# Tuning a nanobody against an Smr/MutS family protein

The target is an Smr/MutS family protein from an unclassified Acidocella.

Target sequence: ALEGAPAGLDKATWAKFRTQKIRAEARLDLHGHTATHAHAEVRRFLEAAHDLHMRCVEIITGQGEVIARELPHWLNAPGLRPLILAISHPHARNRGAVRVLLRRIRA

Starting nanobody, numbered sequentially rather than by an antibody scheme: DVQLVESGGGLVQPGGSLRLSCAASESIARYDLMAWYRQGPGEQRELVAVITSENNPRYADSVKGRFTISRDNAKNMVYLLMSNLRPEDTAVYYCNRLKRDPWGQGTQVTVSS

All structures and outcomes here are computed predictions, and real binding may differ.

## CDR3 and the target helix

Does R97T change binding? Prediction: it improves it.

The binder's R97, in CDR3, forms a salt bridge with E41 on a target helix, whereas threonine makes no lasting contact. The pose shifts: binder L47 and K99 now rest against target A48 and H33, respectively, and binder D61 hydrogen-bonds to target H53. Salt bridges from binder E54 to target R27 and binder R100 to target E41 disappear. The benefit probably comes from this repositioning. R97T joins the baseline, the best design so far.

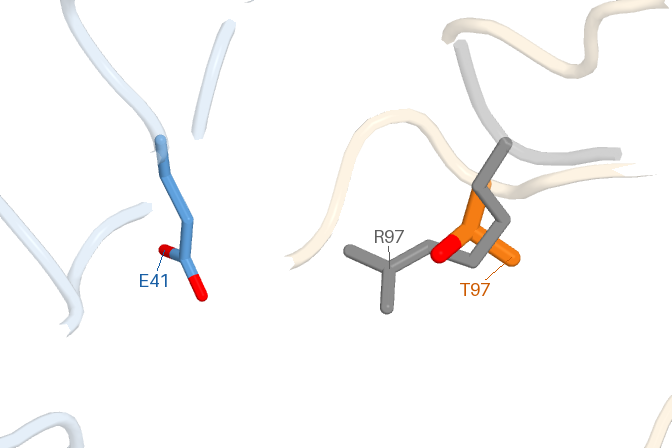
R97T beside target E41, with the old side chain in gray, the new one in orange and target residues in blue. Only one of the repeated predictions is pictured each time, with dashes for its possible hydrogen bonds; the text follows the consensus of the predictions, so the two can differ.

What is the binding consequence of K99Y? Prediction: greatly reduced binding.

The binder's K99 hydrogen-bonds to target H33 and the backbone of D29, and lies against H33 and E41, while its own backbone bonds to target R44. With tyrosine, the binder cannot be placed reliably, so there are no new contacts to interpret. A rigid ring may be a poor substitute for flexible, positive lysine. K99 stays.

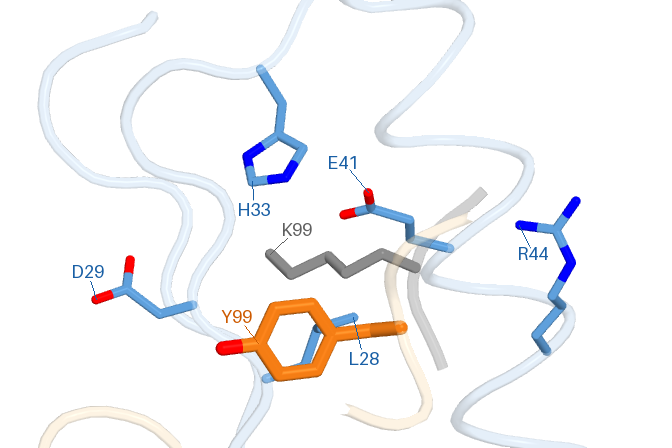
K99Y with target L28, D29, H33, E41 and R44.

Does binding rise after N96Y? Prediction: no, it falls.

The binder's N96 only grazes target R44, while tyrosine leans against it and adds a hydrogen bond. Nearby, however, binder L98 trades target A48 for F45, and binder K99 and R100 lose their packing against target E41 and H37, respectively. The larger ring seems to gain its contact at the expense of the rest of the loop, and it is dropped.

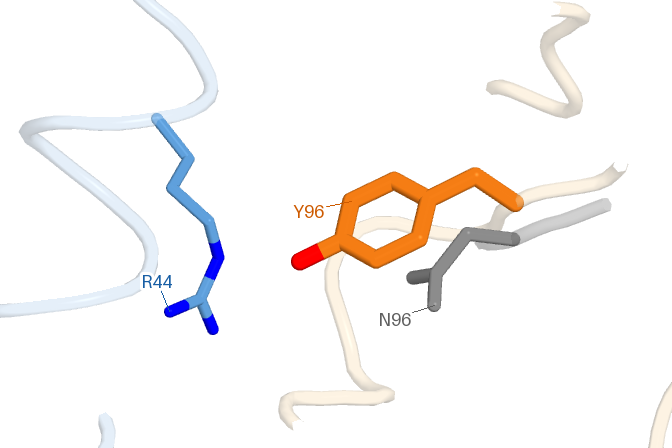
N96Y beside target R44.

## CDR2 near target R23

Following E54Q, how does the binder compare with the baseline? Prediction: it binds comparably.

Glutamine has a similar shape but no charge, so this CDR2 position loses its salt bridge to target R23 and finds no stable replacement. CDR3 also gives up contacts with target H37, R44 and A48. The salt bridge appears dispensable, but with nothing gained, E54 remains.

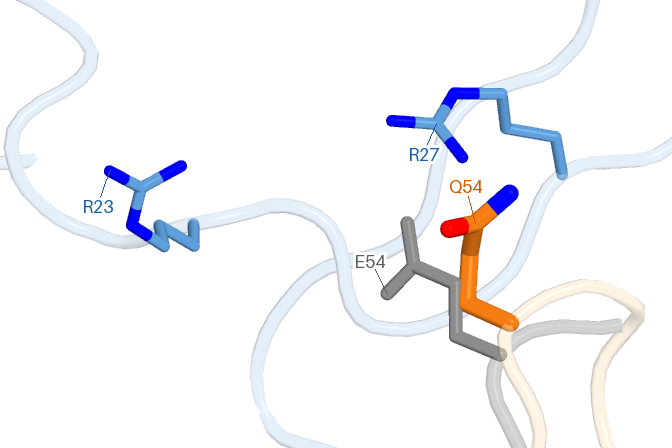
E54Q with target R23 and R27.

## CDR3 near target H37

What does R100W do to binding? Prediction: it improves it.

The binder's R100 touches and hydrogen-bonds to target H37. Tryptophan keeps both interactions, spreads onto target A40 and E41, and bonds to E41 through its backbone. Its broad ring plausibly covers the helix well enough to outweigh the lost packing between binder K99 and target H33. R100W is carried forward.

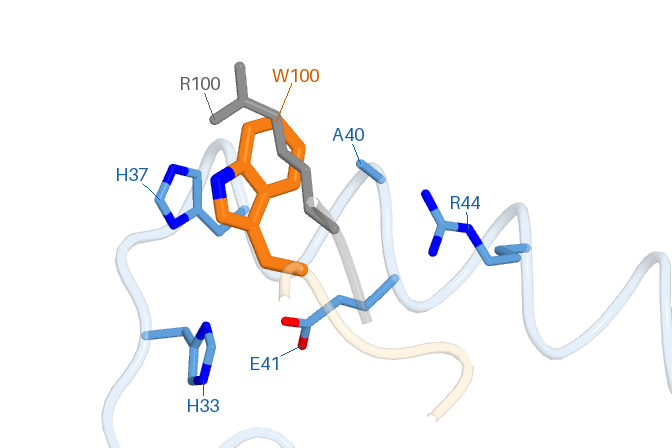
R100W with target H33, H37, A40, E41 and R44.

What is the effect of the W100L variant? Prediction: reduced binding.

Leucine still meets target H37, A40 and E41 and preserves the backbone hydrogen bond, but its side chain cannot hydrogen-bond to H37. That loss, or the smaller surface, may explain the decline. The baseline keeps W100.

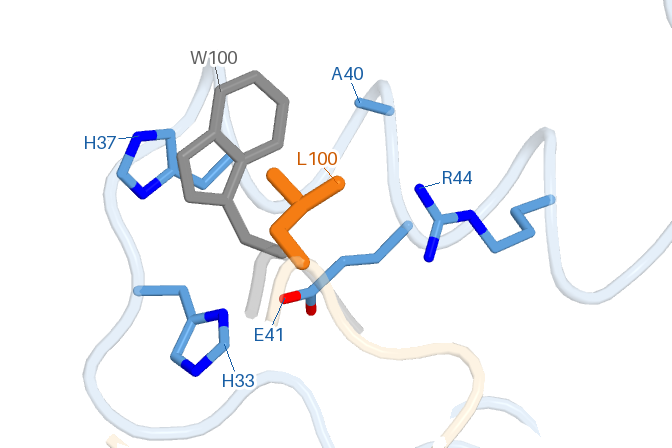
W100L with target H33, H37, A40, E41 and R44.

## CDR2 near target L52

Is binding stronger after V50M? Prediction: no, it stays level.

The binder's V50 sits against target L52. The longer methionine also reaches target A48 and M54, and binder K99 regains its packing with target H33. The extra contacts bring no clear benefit, perhaps because holding a flexible side chain still has a cost. V50 stays.

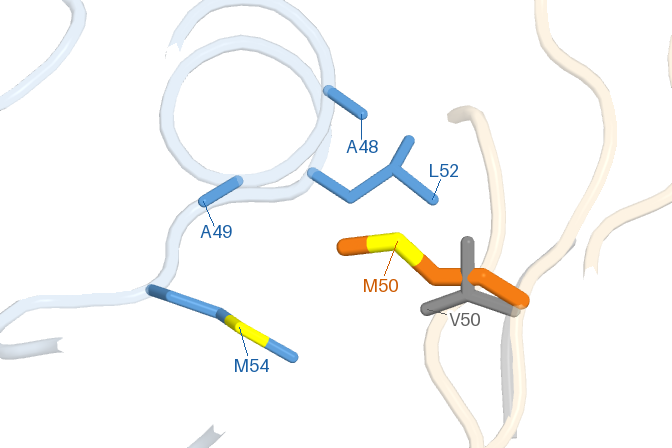
V50M with target A48, A49, L52 and M54.

With R58K, how does the binder measure up to the baseline? Prediction: it binds about equally well.

Like arginine, lysine at this CDR2 position forms a salt bridge with target E25 and lies along target L52 and M54. Both offer a positive tip on a long hydrocarbon stem, which seems to suit this partly charged, partly nonpolar patch. R58 is retained.

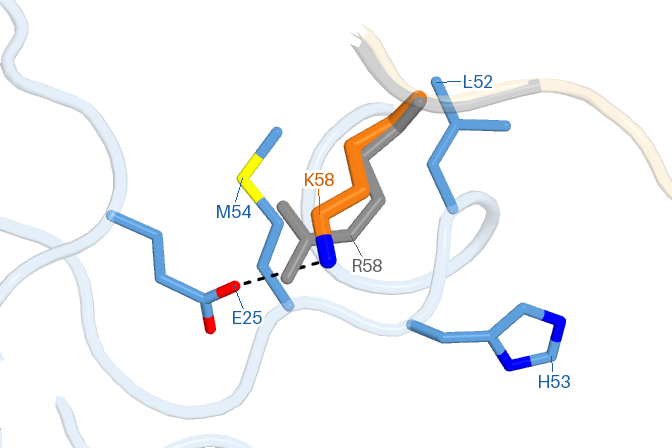
R58K with target E25, L52, H53 and M54.

## CDR3 near target L28 and R44

How does K99Y affect binding now that the binder carries W100? Prediction: it severely impairs it.

This time tyrosine reproduces lysine's packing against target L28 and E41 and its hydrogen bonds with D29 and R44, and it also touches target H33. Binder L98 loses contact with target R44. These modest differences do not explain so large a drop, though losing a positive charge near the target's acidic D29 and E41 could matter. K99 stays again.

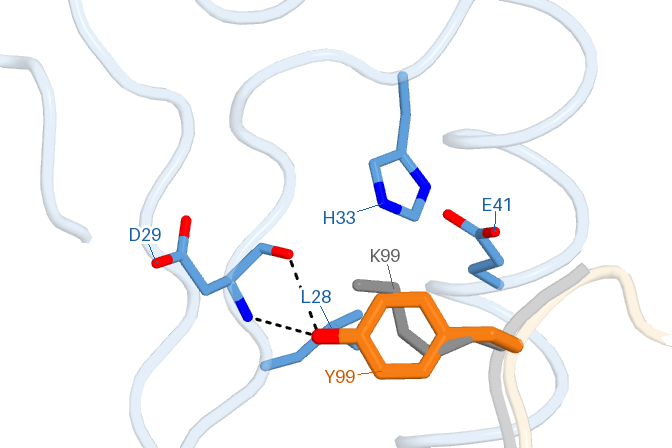
K99Y with target L28, D29, H33 and E41.

What does L98M mean for binding? Prediction: essentially unaltered binding.

Leucine and methionine at this CDR3 position both rest against target R44 and A48. They are similar in size and both nonpolar, so the target probably meets much the same surface. The mutation is not kept.

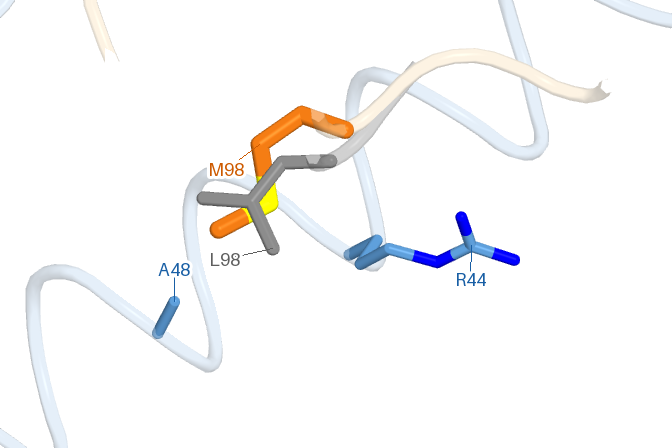
L98M with target R44 and A48.

Does binding increase with L98W? Prediction: yes, it rises.

Tryptophan retains leucine's contacts with target R44 and A48 and extends to L28, E41 and F45, while its backbone hydrogen-bonds to target H33. Binder Y37 and the backbone of T97 gain bonds to target R44. In exchange, binder K99 loses its contacts with target E41 and R44, and binder W100 loses its backbone bond to E41. The large ring likely fills the space between the target's helix and strand better than leucine or methionine. L98W enters the baseline.

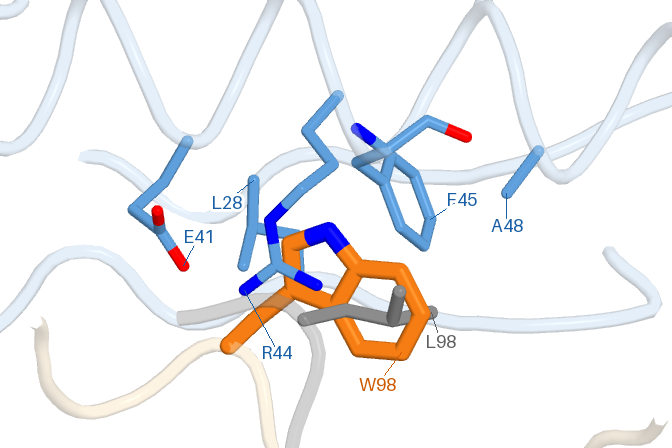
L98W with target L28, E41, R44, F45 and A48.

## CDR2 and CDR1 near target E25 and A26

After R58V, how does the binder compare with the baseline? Prediction: it binds far worse.

Here the binder's R58 pairs with target E25, hydrogen-bonds to the backbones of target L52 and H53, and lies against L52 and M54. The valine variant yields no trustworthy model of the complex. Since lysine is tolerated in the earlier trial, valine probably lacks the necessary reach, charge or both. R58 stays.

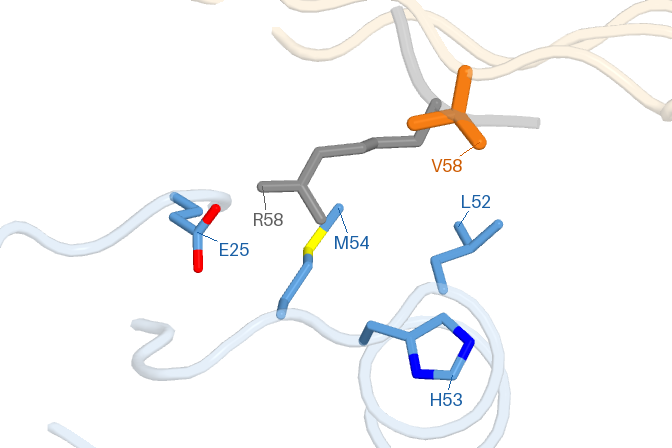
R58V with target E25, L52, H53 and M54.

What does L33Y do to binding? Prediction: it sharply impairs it.

The binder's L33, in CDR1, nestles against target A26 and F45. With tyrosine, the binding arrangement becomes too uncertain to read. This nonpolar spot may have no room for a larger ring with a polar hydroxyl, and the baseline keeps leucine.

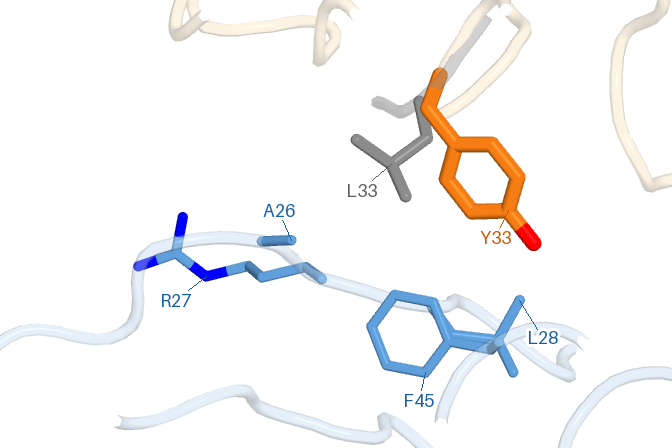
L33Y with target A26, R27, L28 and F45.

## Along the target helix, from H37 to L52

What is the binding consequence of W100F? Prediction: little change in binding.

In the current baseline, binder W100 only brushes target H37. Phenylalanine settles against target H37, A40 and E41 without a clear advantage. Either aromatic ring appears acceptable once the binder has W98, and W100 stays.

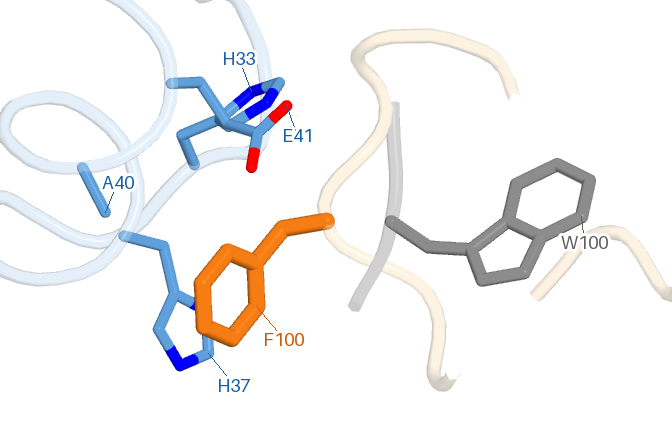
W100F with target H33, H37, A40 and E41.

Does binding rise after Y59R? Prediction: no, it stays flat.

Both tyrosine and arginine at this CDR2 position make only glancing contact with target L52. The side chain is probably too peripheral for its chemistry to matter much. Y59 is retained.

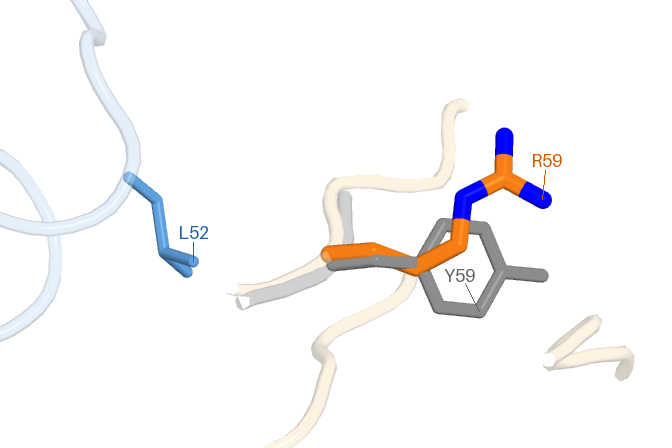
Y59R beside target L52.

Following N96E, how does the binder fare against the baseline? Prediction: it binds much worse.

The binder's N96, in CDR3, now hydrogen-bonds to target R44. Glutamate presses against R44 and forms a salt bridge with it, but also brings a negative charge close to target E41. Binder Y37 loses its bond to R44. Repulsion and the disturbed hydrogen bonding likely outweigh the new salt bridge, so N96 stays.

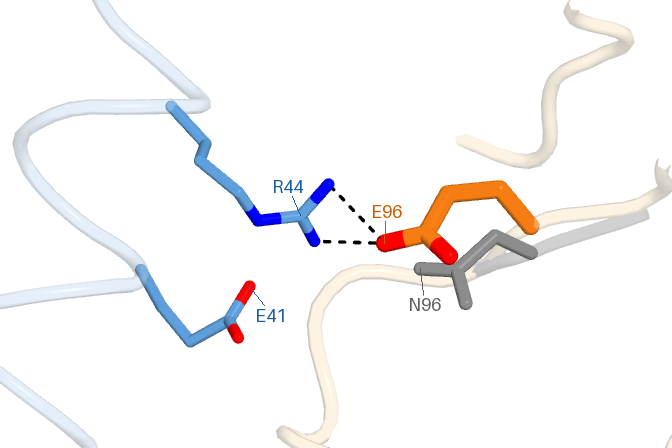
N96E with target E41 and R44.

## What this target wants from a binder

The best design combines R97T, L98W and R100W. Its interface is modelled with confidence, and it is predicted to bind far better than the starting nanobody.

Final sequence: DVQLVESGGGLVQPGGSLRLSCAASESIARYDLMAWYRQGPGEQRELVAVITSENNPRYADSVKGRFTISRDNAKNMVYLLMSNLRPEDTAVYYCNTWKWDPWGQGTQVTVSS

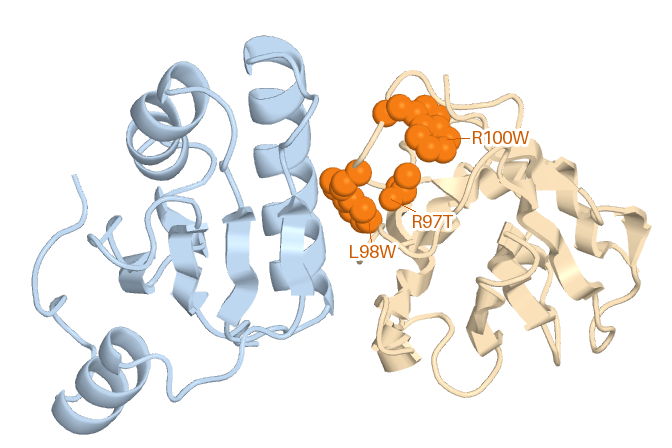
The final complex, with the target in pale blue, the binder in pale orange and the side chains that differ from the start as orange spheres.

The predictions favor a large aromatic side chain at binder position 98, where tryptophan spans target L28, E41, R44, F45 and A48. Beside it, binder Y37, N96 and the backbone of T97 hydrogen-bond to target R44, and threonine is preferred to arginine at 97. Position 100 does best with an aromatic ring and 99 with lysine over tyrosine, although neither is a main contact in the final model.

Elsewhere, the predictions favor a long, positive side chain at binder position 58 to reach target E25, and leucine at 33 against target A26 and F45. Binder D32 bonds to the backbone of target R27, while the nonpolar binder residues L47 and V50 cover target L52.

They disfavor tyrosine at binder positions 33, 96 and 99, valine at 58 and glutamate at 96. As both trials at 96 suggest, an attractive new contact has to be weighed against what it disturbs nearby.